Side-chain substitutions in a minibinder against a carbohydrate-binding family 9-like protein

The site on this carbohydrate-binding family 9-like protein from Ruthenibacterium lactatiformans poses a problem of mixed chemistry. Aromatic and aliphatic side chains on its strands lie among charged groups and loops, so a binder has to cover nonpolar surface while accommodating the polar atoms around it. All structures and binding effects described here come from computation, not from measurement.

Target sequence: MSSTKWTQIFNIGQYPWGGQYRPRAFAVARATETTLEIILWCEEPFVTPACKKANGPVYLDSCLEAFVMFYPQYTEGYINFEMNALGTLLLQFGEGRHDRRFLRPGTDALFPKVVPFQAARKWGVKLEVPFLFAQKIYGLAETVNIRNIRANFYKCGDCPGKEHYACWIPPQTTEPDFHRPESFQRIL

Starting minibinder, 67 residues: MTVEERLQRAAMHATAIDAMLLAEAIQHIRENPSLDSLEEFVREKMADYPEALELALRAIRETREDQ

In silico complex, binder last:
Amino acid sequence: MSSTKWTQIFNIGQYPWGGQYRPRAFAVARATETTLEIILWCEEPFVTPACKKANGPVYLDSCLEAFVMFYPQYTEGYINFEMNALGTLLLQFGEGRHDRRFLRPGTDALFPKVVPFQAARKWGVKLEVPFLFAQKIYGLAETVNIRNIRANFYKCGDCPGKEHYACWIPPQTTEPDFHRPESFQRIL
Amino acid sequence: MTVEERLQRAAMHATAIDAMLLAEAIQHIRENPSLDSLEEFVREKMADYPEALELALRAIRETREDQ
């Protein structure tokens, strides 16, 4: 399979739960023969995040997130990738908010990579997820079919006075809840 | 080849920050289909990013040469 082009910009611009602080945020995605690549960025000045530990509470910082369902034809299981401006990565796998397991960073070349970047009044991350990593996490023999991938993208932060929860596709909930796989859409 | 297609090819091989900047240029030309408007946009937004700017200006120049 050859590489795809970058998608159109996915606008992480829906604030279904309100709030005054609403930085603009965006994502694009593509697939290579081996890897799902996602670039997320936001129009928010860089502030050094407090969380520097893998699988730590990056959502307490300003955070860009991709929730990705690699095998929607078989399971509602998805991997949540949550990243702050240093590229600190929290990731879990499960079928809902409460039945999730953390995925440990290893020395494995297949573990997802996060490359942070900054620009004037912007910061972002490039996330690279090998399809073989996803296949291993799901425990499936079938290779990922990129046309089936479903995802949603989010921007959040819990800093006092700057609390925010933005979505590409807004879940139908009364309180902030990003763990709504029914809201995920095809991206490729 | 359209200017959008040239920008896409450049973005596929660029660093993350240059790919992001080129994606913004692609969005601009979709919303404002004018090469002059695109050139103004990239010169303003990529002023501090010479690699992205050169990739974008090359795409614009090559598109103009084909027209």
């Amino acid at each position: 399979m050859s590489s795809t082009k970058w998608t159109q910009i996915f606008n992480i611009g829906q604030y279904p739960w309100g709030g005054q602080y609403r930085p603009r945020a965006f994502a694009v995605a593509r697939a290579t023969e081996t890897t799902l690549e996602i670039i997320l960025w936001c129009e928010e000045p860089f502030v050094t995040p407090a969380c520097k530990k893998a699988n730590g509470p990056v959502y307490l910082d300003s955070c860009l997130e991709a929730f990705v369902m690699f095998y929607p034809q078989y399971t509602e299981g998805y991997i949540n990738f949550e990243m702050n401006a240093l590229g600190t990565l929290l990731l879990q796998f499960g079928e809902g908010r409460h039945d999730r397991r953390f995925l440990r960073p290893g020395t494995d070349a297949l573990f997802p990579k996060v490359v942070p970047f900054q620009a004037a009044r912007k910061w972002g991350v490039k996330l690279e997820v090998p399809f073989l990593f996803a296949q291993k996490i799901y425990g499936l023999a079938e290779t990922v079919n990129i046309r089936n991938i479903r995802a949603n993208f989010y921007k959040c932060g819990d800093c006092p006075g700057k609390e925010h929860y933005a979505c590409w596709i807004p879940p139908q909930t009364t309180e902030p809840d990003f763990h709504r796989p029914e809201s995920f859409q095809r991206i490729l | 080849m359209t200017v959008e297609e040239r920008l896409q090819r450049a973005a596929m091989h660029a660093t993350a920050i240059d790919a992001m900047l080129l994606a913004e240029a692609i969005q601009h030309i979709r919303e404002n289909p004018s090469l002059d408007s695109l050139e103004e946009f990239v010169r303003e937004k990529m002023a501090d990013y010479p690699e992205a700017l050169e990739l974008a200006l090359r795409a614009i120049r090559e598109t103009r040469e084909d027209q």

The binder initially meets the target with two helices and a loop. Q8 and M12 of helix 1 lie against target K5, W6 and R30. Helix 2 presents A16, I17, M20, E24 and Q27 to a surface that includes target I9, W41, F117 and K122, and loop residue Y49 reaches target A119 and A120. Every substitution is in the binder and is made on the running best.

In the first step, variant E24R shows a large predicted loss in affinity. Binder E24, on helix 2, hydrogen-bonds to target W41 and forms a salt bridge with target K122, although it also lies near the like-charged target E43. With arginine, the binder has no reliable placement. Charge reversal might have suited E43, but giving up the W41 bond and facing K122 with another cation apparently cost more.

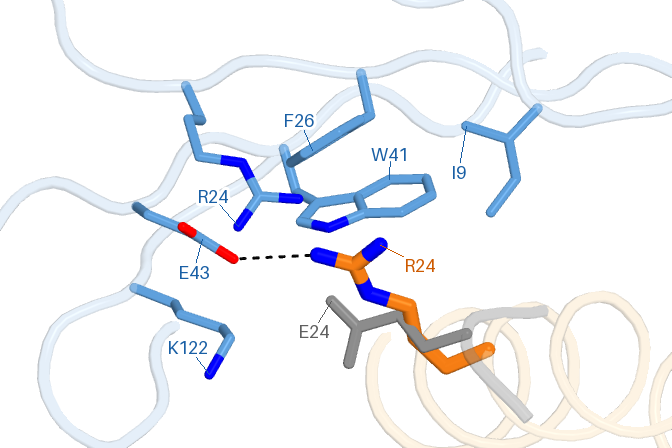
E24R beside target W41, E43 and K122, with the old side chain gray, the new one orange and target residues blue. In every panel, a dashed line is a polar contact in that particular model; some don't hold up in repeat predictions, and the text doesn't count them.

The modelled grip of the Y49F variant on the target loosens. Phenylalanine still rests against target A119, but it lacks the hydroxyl with which this loop tyrosine can hydrogen-bond to the backbone of target A120. That bond disappears, which plausibly accounts for the loss.

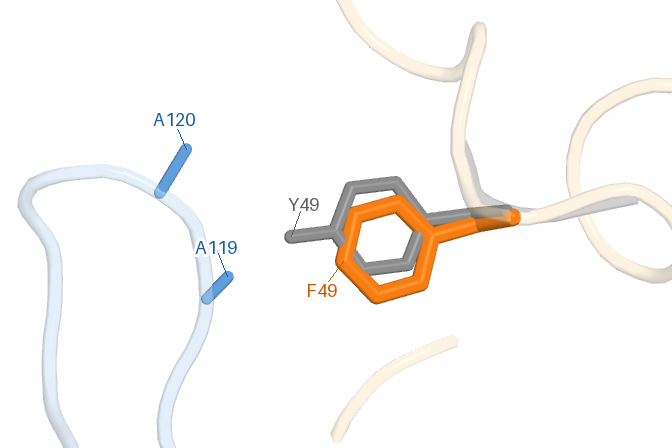
Y49F with target A119 and A120.

Judged against the running best, A23L confers greatly improved predicted binding. The alanine, on helix 2, only grazes target I9, V28 and W41, whereas leucine settles against target W6 and V28. The longer side chain seems to fill a nonpolar space that a methyl group leaves open. A23L is carried forward.

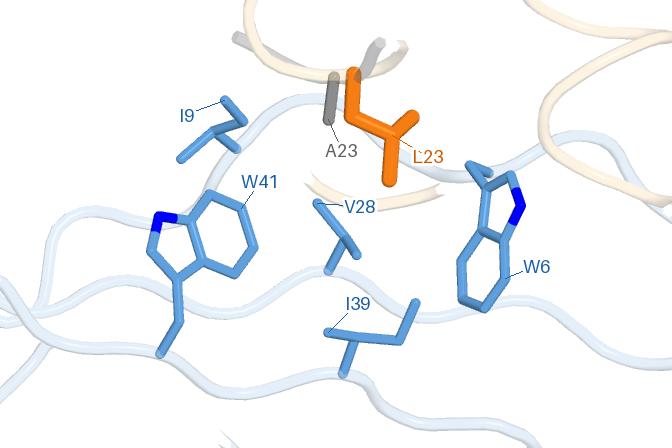
A23L among target W6, I9, V28, I39 and W41.

Should M20N be made, recognition of the target is expected to deteriorate sharply. Binder M20 lies across target W41, F117 and K122, and its flexible, nonpolar chain is well suited to aromatic neighbours. The asparagine variant finds no convincing binding position, probably because a short polar amide covers these rings poorly and is costly to remove from water.

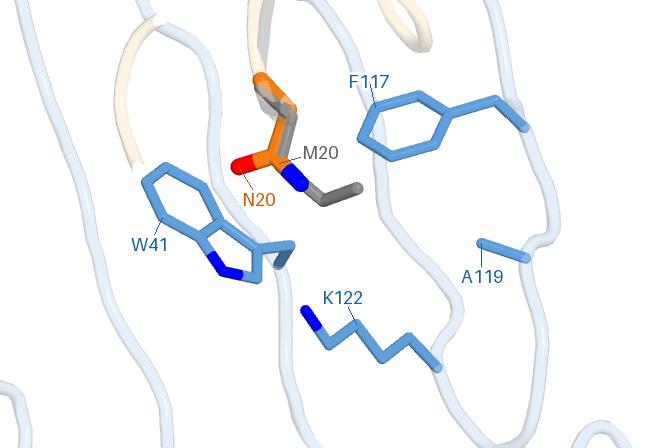
M20N laid onto the earlier design's pose, with target W41, F117, A119 and K122.

The computed binding outcome for L23E, with the running best as the point of comparison, is a large loss. Leucine's packing against target W6 and V28 gives way to an uncertain complex. A carboxylate would be poorly solvated between these side chains, which suggests that position 23 needs nonpolar character as well as reach.

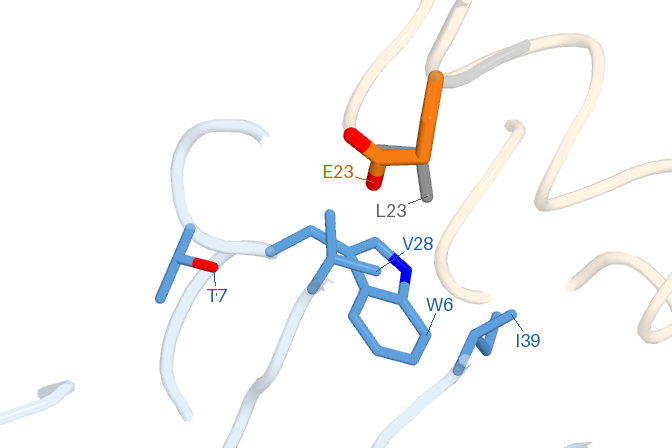
L23E laid onto the earlier design's pose, with target W6, V28 and I39.

Per the model, M20Y+L23F lowers affinity for the target substantially. The methionine on target W41 and F117 and the leucine on target W6 and V28 both become rigid rings, and no dependable pose results. The available space may be too tight for aromatic side chains, although either substitution could be responsible.

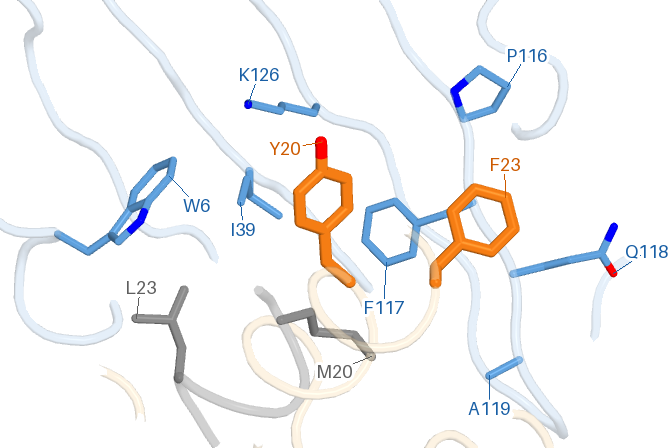
M20Y+L23F with target residues including W6, I39, F117 and K126.

Variant A11E+A19K, scored against the target, gives a large predicted drop in affinity. Binder A11, on helix 1, hydrogen-bonds through its backbone to target W6, and binder A19, on helix 2, brushes target I39. The variant cannot be placed with confidence. Long charged side chains may obstruct the close approach that alanines allow, but their individual effects are not separated.

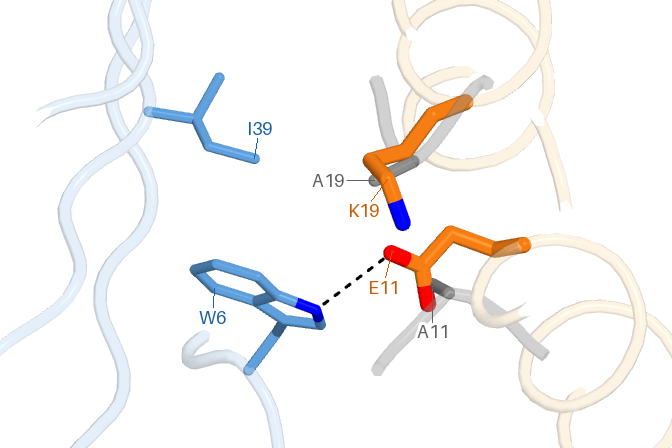
A11E+A19K with target W6 and I39.

The grip of the Q27E variant is predicted neither to tighten nor to loosen appreciably. Glutamine and glutamate have nearly the same shape, and both rest on target I9 from helix 2. This contact appears indifferent to the added charge. The running best retains Q27.

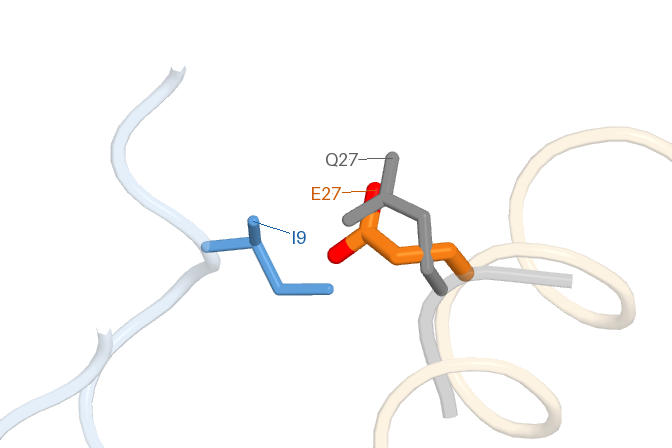
Q27E with target I9.

Relative to the running best, A16V+E24L confers greatly diminished binding in the model. Binder A16 sits against target F117 and K126, where a branched valine could be crowded. Leucine at position 24 can supply neither the hydrogen bond to target W41 nor the salt bridge to target K122. The variant has no well-defined pose, and either change, or both, could explain this.

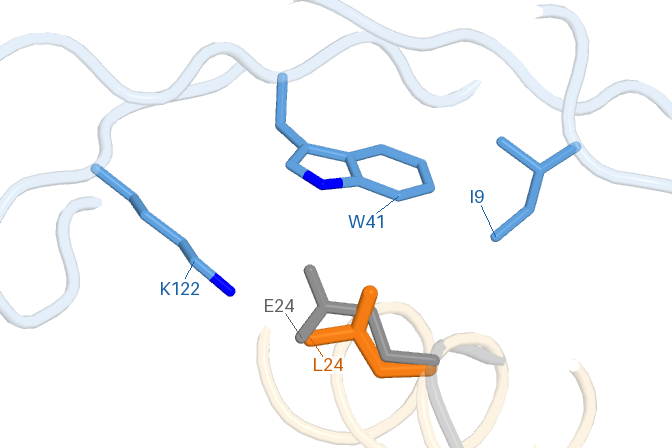
E24L from A16V+E24L, laid onto the earlier design's pose, with target I9, W41 and K122.

Should M12D+L23G be made, predicted recognition of the target falls steeply. Binder M12 lies along target R30, and although aspartate could in principle pair with an arginine, no credible complex emerges. Glycine removes the side chain that meets target W6 and V28 and may also destabilise helix 2. The result fits a need for leucine at position 23 but says little about aspartate alone.

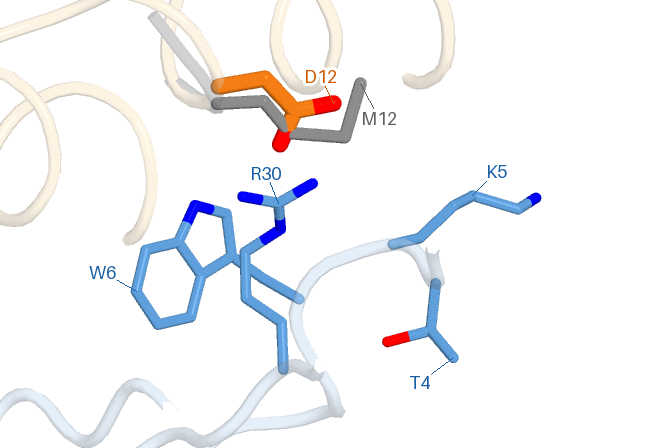
M12D from M12D+L23G, laid onto the earlier design's pose, with target T4, K5, W6 and R30.

For Q8N+M12Q, the computed binding outcome against the running best is a gain. The shorter N8 preserves the packing on target K5 and W6 and the hydrogen bond to the W6 backbone, while Q12 takes over methionine's place against target R30. Binder Y49 meanwhile loses its hold on target A119 and A120. Compact amides may suit this polar edge of the site, but the contacts do not explain the gain, and neither substitution can be credited alone. Both are carried forward.

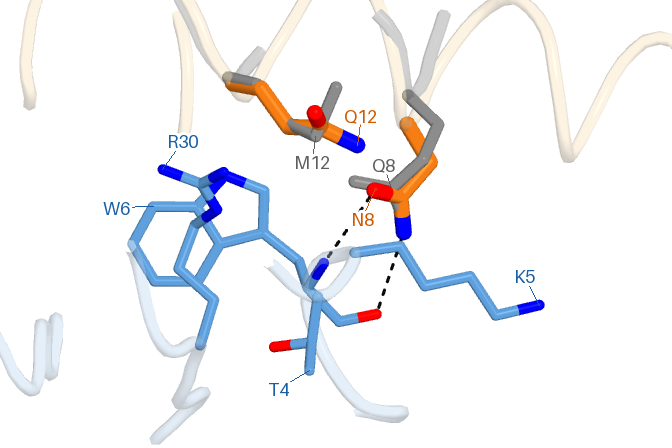
Q8N+M12Q with target T4, K5, W6 and R30.

Per the model, Y49F, now made on this newer running best, markedly lowers affinity. The tyrosine here makes only glancing contact with target A119 and A120, and phenylalanine actually packs against A119, so the contacts do not account for the loss. Removing the hydroxyl is nevertheless unfavorable in both backgrounds.

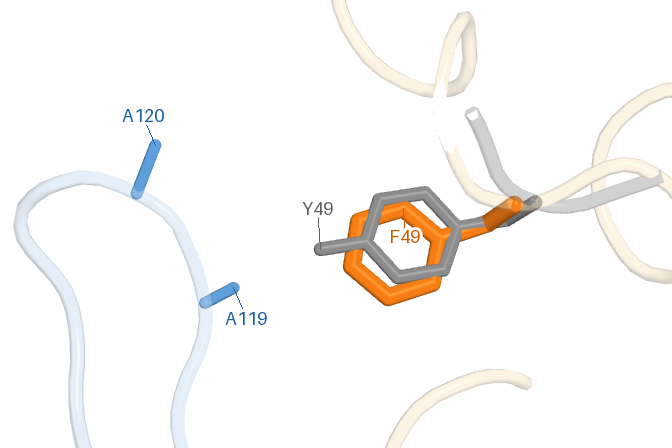
Y49F in the design carrying N8 and Q12, with target A119 and A120.

Variant Q12N+Y49D shows a predicted loss in affinity. Where Q12 lay against target R30, N12 hydrogen-bonds to the backbone of target W6 and uses its own backbone to bond to R30. Binder N8 loses its contacts with target K5 and W6, and D49 makes no lasting contact in place of tyrosine's light touch. The new bonds may come at the expense of N8, though the loop substitution could also contribute.

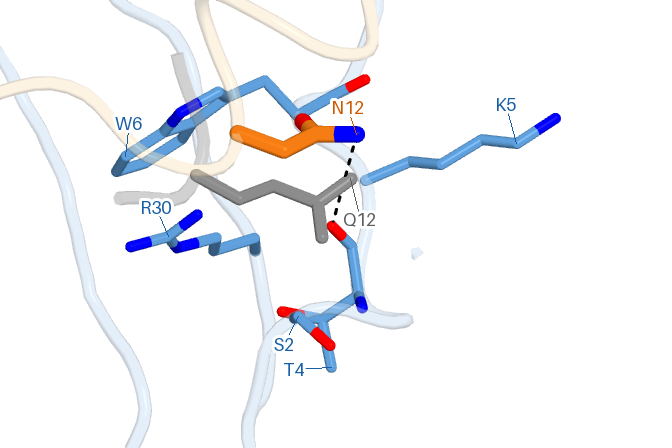
Q12N from Q12N+Y49D, with target residues including K5, W6 and R30.

The modelled grip of the N8M+A16G variant loosens greatly. Methionine still lies on target K5 and W6 but lacks asparagine's hydrogen bond to the W6 backbone. Glycine gives up alanine's packing on target F117 and K126 and only skims target I39 and F117. Binder Q12 picks up contacts with target T4, K5 and W6, which evidently do not compensate. The missing amide, the missing methyl group and a more flexible helix are all possible causes.

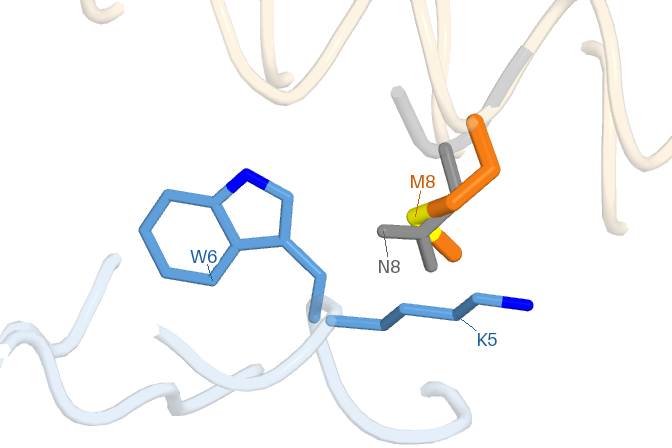
N8M from N8M+A16G, with target K5 and W6.

Judged against the running best, E5D+I17A confers improved predicted binding. On helix 1, E5 has no persistent partner, whereas the shorter D5 forms a salt bridge with target K5. On helix 2, alanine maintains isoleucine's contact with target F117, and binder Y49 regains its packing on target A119 and its bond to the A120 backbone. The new ion pair and a closer fit could each help, and this step does not distinguish them. Both substitutions are carried forward.

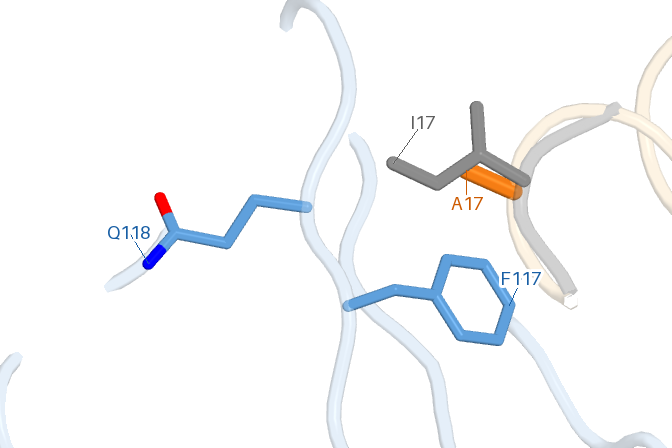
I17A from E5D+I17A, with target F117 and Q118.

Should Q12E+Y49E be made, recognition of the target is expected to deteriorate. In the running best, Q12 both packs against and hydrogen-bonds to target R30. E12 turns instead toward target S3, T4 and K5, holding R30 only through its own backbone, and E49 scarcely reaches target A119 and has no bond to A120. Binder D5 loses its salt bridge and binder N8 its contacts with target W6. These losses seem to outweigh new packing of binder A16 on target I39 and binder L23 on target I9.

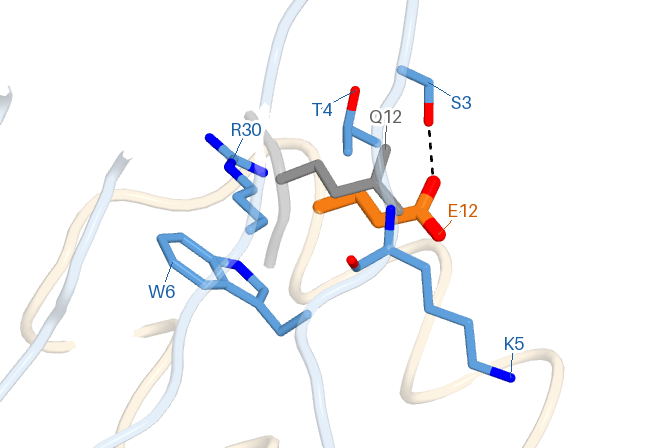
Q12E from Q12E+Y49E, with target S3, T4, K5, W6 and R30.

The predicted binding outcome for A16M, compared with the running best, is a large loss. Methionine keeps alanine's contacts with target F117 and K126 and extends to target V115. However, the backbone bond from binder A11 to target W6 disappears, as does the packing of binder A17 on F117. The larger side chain probably props the binder away from the surface, so that added local contact costs fit elsewhere.

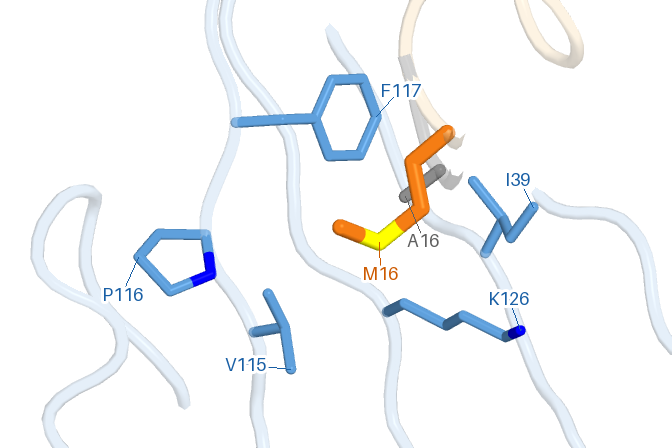
A16M with target I39, V115, P116, F117 and K126.

The best design overall carries E5D+Q8N+M12Q+I17A+A23L. It has a confidently modelled interface and is predicted to bind far better than the starting design.

Final sequence: MTVEDRLNRAAQHATAADAMLLLEAIQHIRENPSLDSLEEFVREKMADYPEALELALRAIRETREDQ

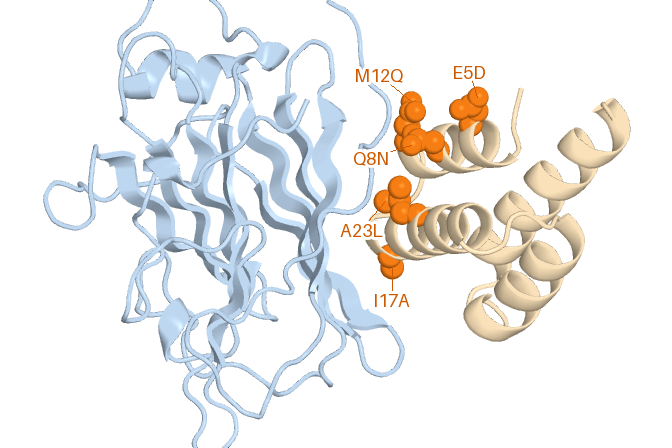
The final complex, with the target pale blue, the binder pale orange and side chains that differ from the start shown as orange spheres.

For this target, the predictions favor nonpolar, nonaromatic side chains on helix 2, with leucine at binder position 23 against target W6 and V28 and methionine at 20 against target W41 and F117. Alanine is favored at 16 and suffices at 17, both beside target F117. Alanines at 11 and 19 are also best retained, although they are tested only together.

Around this core, the predictions favor specific polar partners: glutamate at binder position 24 for target W41 and K122, and tyrosine at 49 for target A119 and the A120 backbone. On helix 1, paired substitutions support aspartate at 5 for target K5, asparagine at 8 for the target W6 backbone and glutamine at 12 for target R30. Position 27 accepts glutamine or glutamate. The changes to avoid on predicted binding are a short polar side chain at 20, a negative charge at 23, charge reversal at 24, added bulk at 16 and removal of the hydroxyl at 49. Glycine at 16 or 23 and aromatic rings at 20 and 23 are also disfavored, though only on the evidence of combined substitutions.